The target is a DUF6233 domain-containing protein from Streptomyces, or possibly one domain of it: MGSGVSGSGCGVWVSRWVASRATFEHVSEPSVPRVTVTLPGGRTTPGRLNTRRRDADGRWWYEVVIAVPAAAVQPVDGEDYAQVPTECAPVKEWVLQSFPSGQSERRAVVLHRAGCWAAKRNLEAVDSDMAAVFIKEGWATACGGCEPEPKRTRRS

The starting design is a 94-residue helical minibinder: QSEKEKEYLKTLEEMIEIFEDILEEYKKLSRRARESGDPDADKKAKRAFRFFVQYFAIAVAIFEALSAGGGSNPELQEFYDEMNEIADLIIRAQ

Computed backbone of the complex, before any changes:
């Protein structure tokens, strides 16, 4: 991701945006608004909108941050990356499995421990807080095979 | 067959696979309990049975929804017969 706007790349990552002042101080996550970026070929990827910029010709350019796989990134000789923070995703110990039902308004949902052999498809990985809420609210039942017992975590 | 019916039949097929896995696990645990008197194996066998009951109830609900949608489907009848055969084997092994 470059610091400037690539003119030849106007159909790649950056789209014009009209709604907000470009001079507003950049804010850290989570206050940075989300966007959907359309790539060449029509594929989309989520991103964060940092800056809206209007060039001398009146065209709008948007500077956005996207996440890419590490394999797609090449180091630049001479750059120092020691100051770049490392962020690890929370461990998701549980999965929710949904089953189709008649009008699909009342799907059966079963909570499993991650790795339960009966959790075959239609799975969504969740953390302990989400798992505990689904059980408490009656939105899911605990799998009889792996007998999950999620607990709400303390926030601090 | 409609898109909805195809999804339900696919789900039933996957649940039959789960039932077969439960039956195999139940047989293994029951054999271990008989041969060694292992109380942990007996406890796990009872857990497998409760697990079967949970999933069987879900499968029956799906089957009933498909049946309410109209007439007999030979593939659906085959799944129903297989579900009951597995259930009978598990119940007899109690």

The site consists mostly of loops. Target F99 and P100 offer a nonpolar surface to binder Y8, T11, M15, Y55 and I58, while target W117 and A118 meet binder I18 and F51. Target K120 and R121 supply positive charge, and the loop from T141 to E147 presents backbone for hydrogen bonding. Throughout, residues numbered above 94 are the target's, and all others named are the binder's.

All structures and binding outcomes here come from computation, not experiment. Each variant is compared with the template, the best design so far.

## Variant 1: T11N, A61G, A68E

With T11N in helix 1 and A61G and A68E in helix 2, computed binding goes down. T11 rests against target P100 in the template, whereas neither alanine has a steady contact. The variant cannot be placed reliably. Asparagine may suit the proline ring less well than methyl-bearing threonine, though that swap is not isolated.

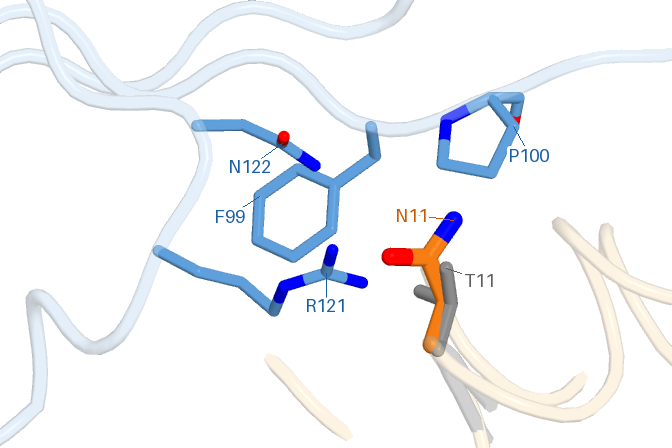
T11N laid onto the template's pose near target F99, P100, R121 and N122, with the old side chain gray, the new one orange and target residues blue. Throughout, dashed lines are the polar contacts of just the one model drawn; the text counts only contacts that most of the models share.

## Variant 2: E14D, E17L

The helix 1 swaps E14D and E17L leave computed binding about level. The shorter aspartate keeps the salt bridge to target R121 but gives up glutamate's packing against it. E17 only grazes target K120, and leucine finds no steady partner. Little seems to be lost or gained, and the template stays.

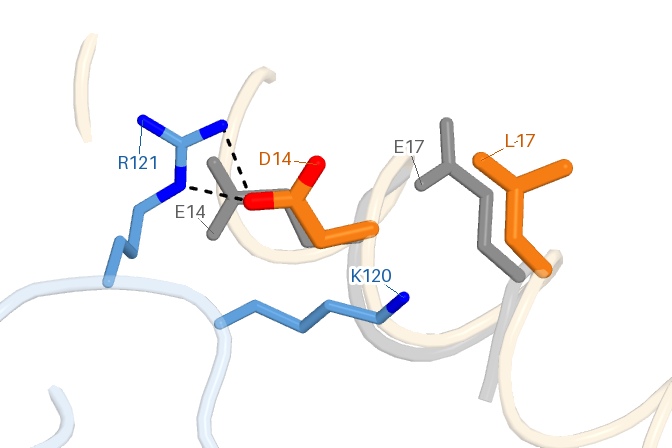
E14D and E17L beside target K120 and R121.

## Variant 3: E14M, R47E

Pairing E14M with R47E is inferior by the score. In the template, E14 forms a salt bridge with target R121, and R47 in helix 2 forms one with target E147. No dependable pose emerges, but methionine cannot pair with a charge, and glutamate at 47 could repel E147. Either may contribute.

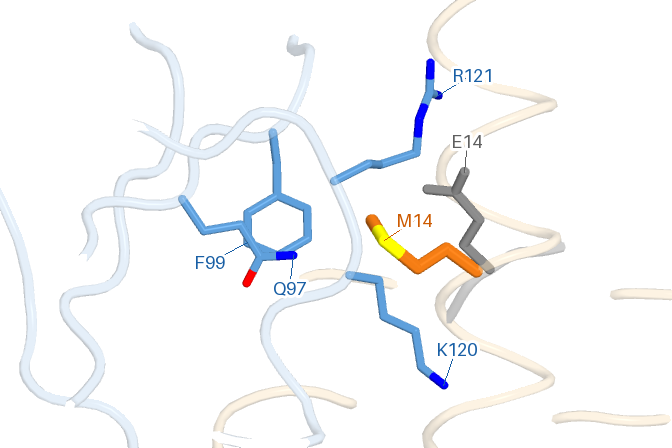
E14M overlaid on the template's pose, with target Q97, F99, K120 and R121.

## Variant 4: E7R, E14Q, E17R

When helix 1 takes E7R, E14Q and E17R, computed binding goes down. The original glutamates all face basic target residues: E7 pairs with R107, E14 pairs with R121, and E17 brushes K120. The new contacts are uncertain, but making this face more positive plausibly works against a positive patch.

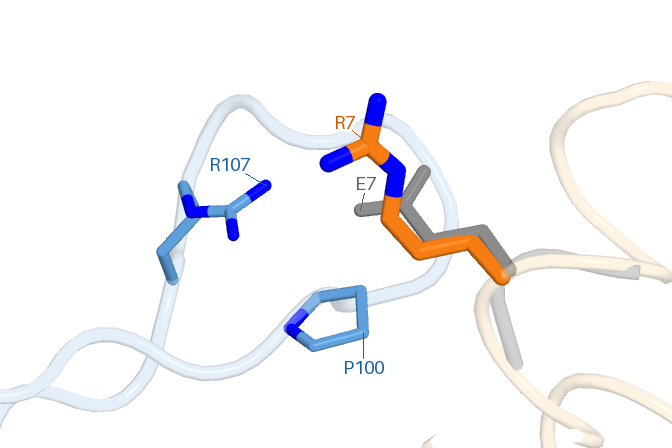
E7R superimposed on the template's pose near target P100 and R107.

## Variant 5: D21I, A68E

With D21I in helix 1 and A68E in helix 2, computed binding goes up. Position 21 gives up its salt bridge to target K120 but still lies against target W117, whose indole ring may prefer a nonpolar neighbor. E68 has no steady contact, so D21I is the likelier cause, though unproven. Elsewhere, E14 gains packing on K120, while E7 loses its bridge to R107, I22 leaves W117 and F51 leaves A118. Both swaps enter the template.

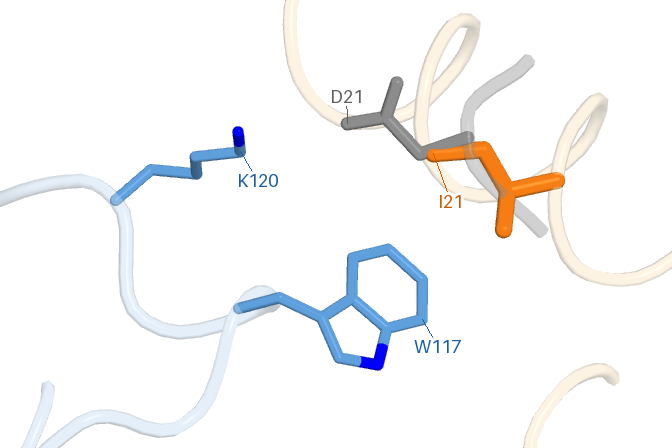
D21I beside target W117 and K120.

## Variant 6: R47Q, L66F

The helix 2 pair R47Q and L66F is superior by the score. Glutamine trades arginine's salt bridge with target E147 for a hydrogen bond, and also bonds to the backbone of target G144 and G145. Glycines leave their backbone accessible, which probably suits an amide able to both donate and accept. Position 66 has no steady contact before or after, although an indirect effect is possible. Packing also appears between E7 and target P100, and between I62 and target F99. Both swaps are carried forward.

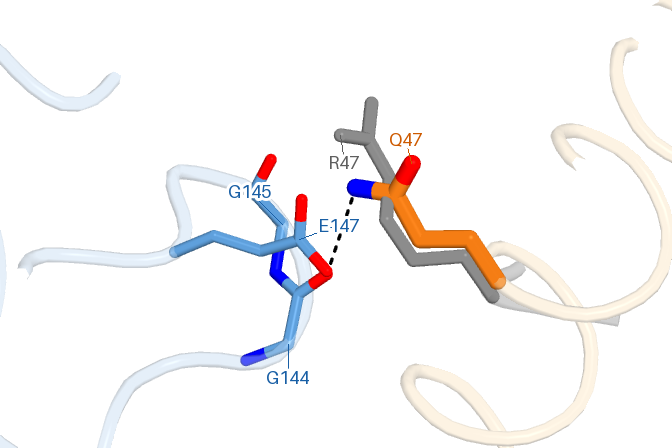
R47Q with target G144, G145 and E147.

## Variant 7: E7V, F51W, A65E

Combining E7V, F51W and A65E sends computed binding sharply down. The template's F51 nestles between target W117, A118 and the C143 to G145 stretch, where tryptophan may be too bulky. E7 again pairs with target R107 in this template, which valine cannot do, and A65 skims target S101 and G102. Without a trustworthy pose, the blame cannot be divided.

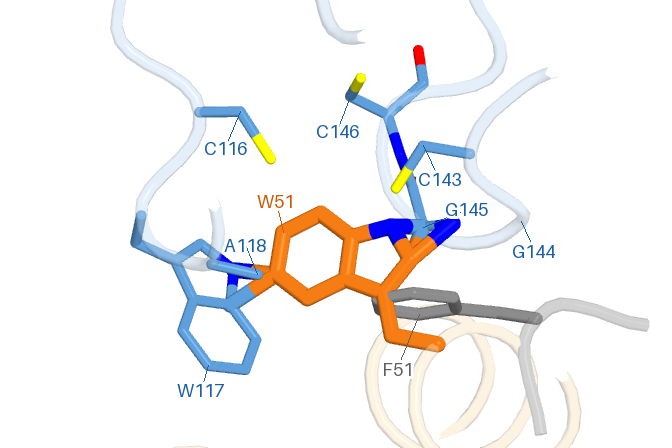
F51W among target W117, A118 and C143 to C146.

## Variant 8: F51H, Y55V

The variant carrying F51H and Y55V is far inferior by the score. These positions sit a turn apart on helix 2, with F51 against target W117 and the glycine loop, and Y55 against target F99. Histidine is more polar than phenylalanine, and valine is much shorter than tyrosine. The complex is not modelled with confidence, but lost nonpolar packing is a reasonable explanation.

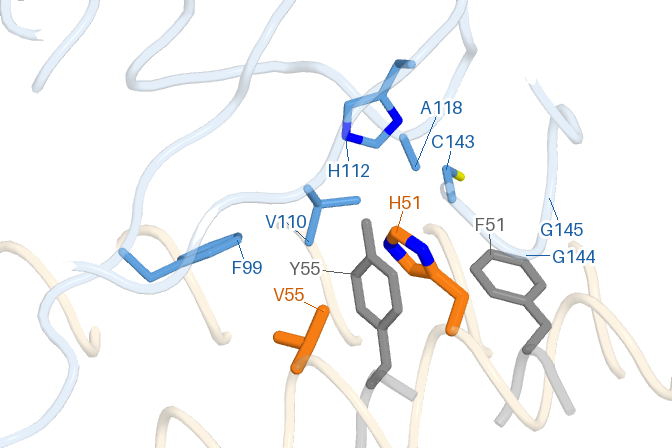
F51H and Y55V near target F99, V110, H112, A118 and C143 to G145.

## Variant 9: I18P, F51M

After I18P and F51M, computed binding goes down steeply. In the template, I18 touches target W117, A118 and K120, sharing the W117 surface with F51. The variant has no convincing placement. Proline lacks the backbone hydrogen a helix needs and may distort helix 1, while flexible methionine may replace a flat ring poorly.

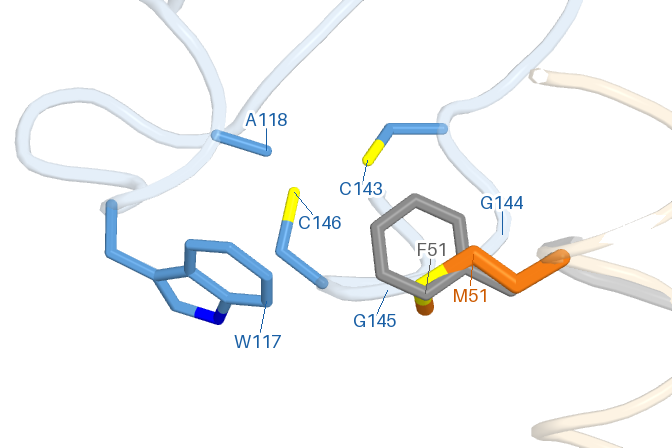
F51M laid onto the template's pose, with target W117, A118 and C143 to C146.

## Variant 10: E7R, M15Y, I62L

Together, E7R, M15Y and I62L prove markedly inferior by the score. M15 from helix 1 and I62 from helix 2 converge on target F99 in the template, and I62 also meets P100. The new arrangement is unresolved. Tyrosine may crowd F99, leucine's different branching may alter the fit, and arginine at 7 would face the like-charged target R107.

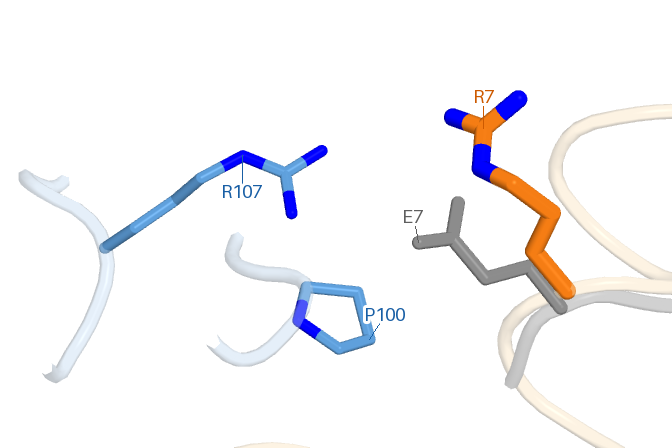
E7R overlaid on the template's pose beside target P100 and R107.

## Variant 11: Y8I, M15G, I62F

With Y8I, M15G and I62F, computed binding goes a long way down. The template's Y8 covers target P100 and hydrogen-bonds to the S101 backbone, a bond isoleucine's side chain cannot make. Glycine removes M15's side chain from target F99 and may loosen the helix. No reliable pose results, and the larger ring at 62 evidently does not compensate.

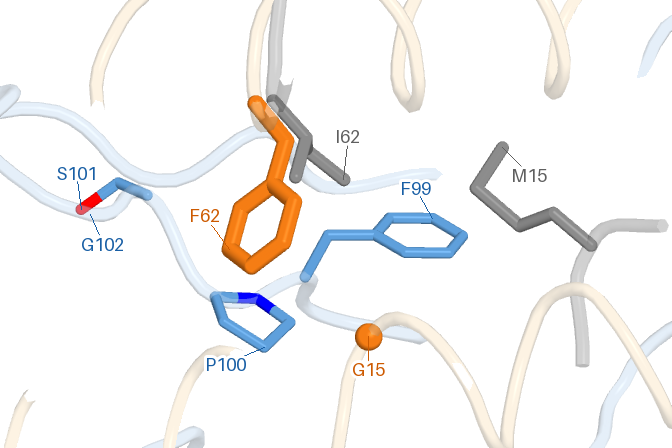
I62F and M15G near target F99, P100, S101 and G102.

## Variant 12: F51R, Y55L

Swapping in F51R and Y55L gives a design far inferior by the score. Its contacts cannot be assigned, but arginine would bring a charge into the largely nonpolar space beside target W117, and leucine removes the ring that meets target F99. Every variant that replaces F51 fares much worse, suggesting a close fit there, although other swaps always accompany the change.

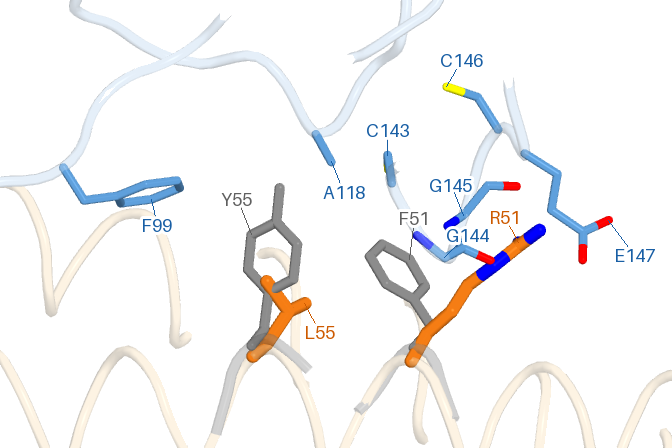
F51R and Y55L set onto the template's pose, with target F99, A118 and C143 to E147.

## Variant 13: Q47F, Y55F

Under Q47F and Y55F, computed binding goes down heavily. F47 still lies along target G144, G145 and E147 but makes none of glutamine's hydrogen bonds. F55 keeps target F99 and adds V110, yet lacks the hydroxyl that bonds to target Q97 and H112 in the starting design. Since packing survives, the missing polar groups are the likely cost, in unknown proportions.

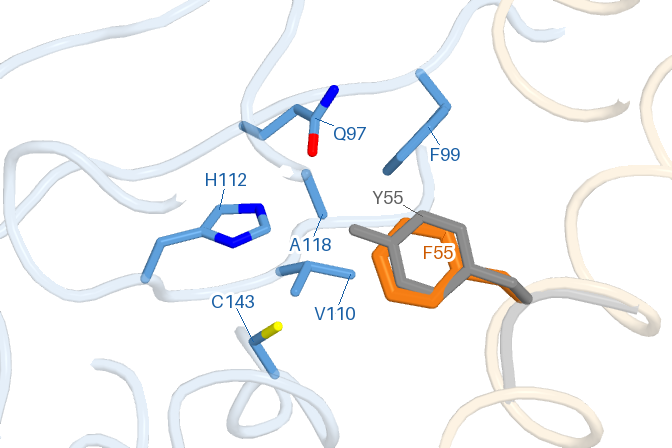
Y55F among target Q97, F99, V110, H112, A118 and C143.

## Variant 14: K43R, A61G, I90M

With K43R and A61G in helix 2 and I90M in helix 3, computed binding goes up. None of these positions steadily touches the target before or after. Binder A65 newly settles against target S101, but the contacts do not otherwise explain the gain. All three swaps join the template. A61G and A68E now both appear in improved designs, which adds to the suspicion on T11N in variant 1.

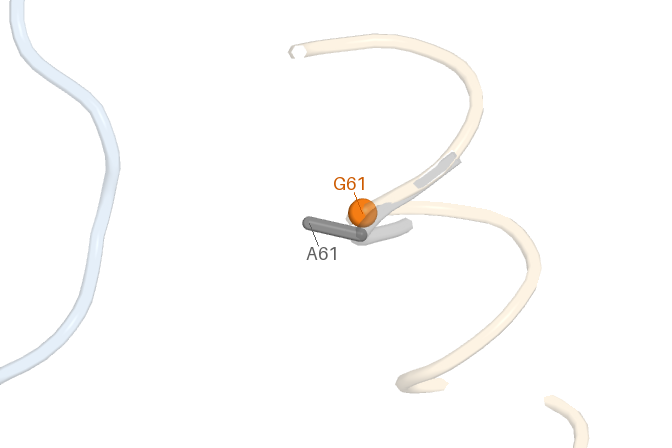
A61G, with no target residue near enough to be drawn.

## Variant 15: K10E, E14D

The helix 1 swaps K10E and E14D leave computed binding essentially unchanged. K10E removes a like charge near target R121 but also most of the contact with it. D14 keeps its R121 salt bridge and K120 packing while losing its packing on R121. Meanwhile, T11 reaches target F99 and E17 pairs with K120. Gains and losses may cancel, and the template is retained.

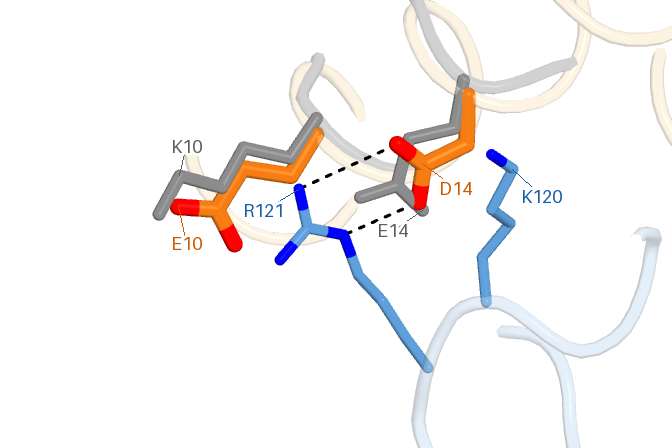
E14D and K10E beside target K120 and R121.

## The resulting design

Variant 14 is the best overall, far superior to the start by the score and with a confidently predicted interface. It carries D21I, K43R, R47Q, A61G, L66F, A68E and I90M: QSEKEKEYLKTLEEMIEIFEIILEEYKKLSRRARESGDPDADRKAKQAFRFFVQYFAIAVGIFEAFSEGGGSNPELQEFYDEMNEIADLMIRAQ

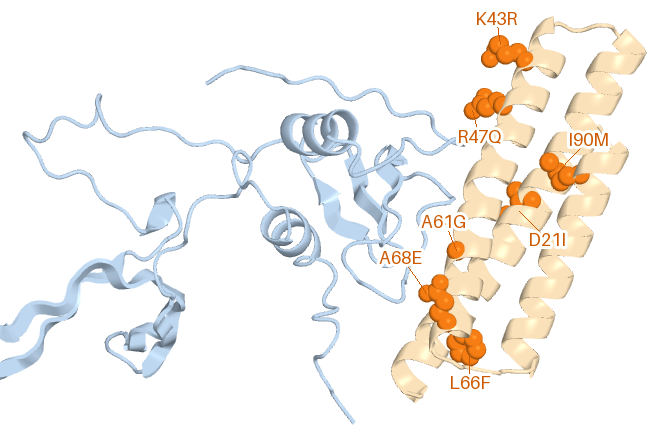
The final complex, with the target pale blue, the binder pale orange and side chains that differ from the start as orange spheres.

The predictions favor a binder that covers both nonpolar patches of this target. Binder M15, Y55, I58 and I62 gather around target F99, with Y8 and T11 on P100. Binder I18, I21 and F51 cover target W117, with phenylalanine apparently preferred at 51.

Around that core, they favor matched polar groups: the amides of Q47 and Q54 bonding to the target's loop backbone, the Y55 hydroxyl reaching target H112, and an acid at 14, either glutamate or aspartate, facing target R121. They disfavor combinations that strip acids from positions 7 and 14, replace F51, put proline at 18, greatly resize M15, or remove the hydrogen-bonding groups at 47 and 55.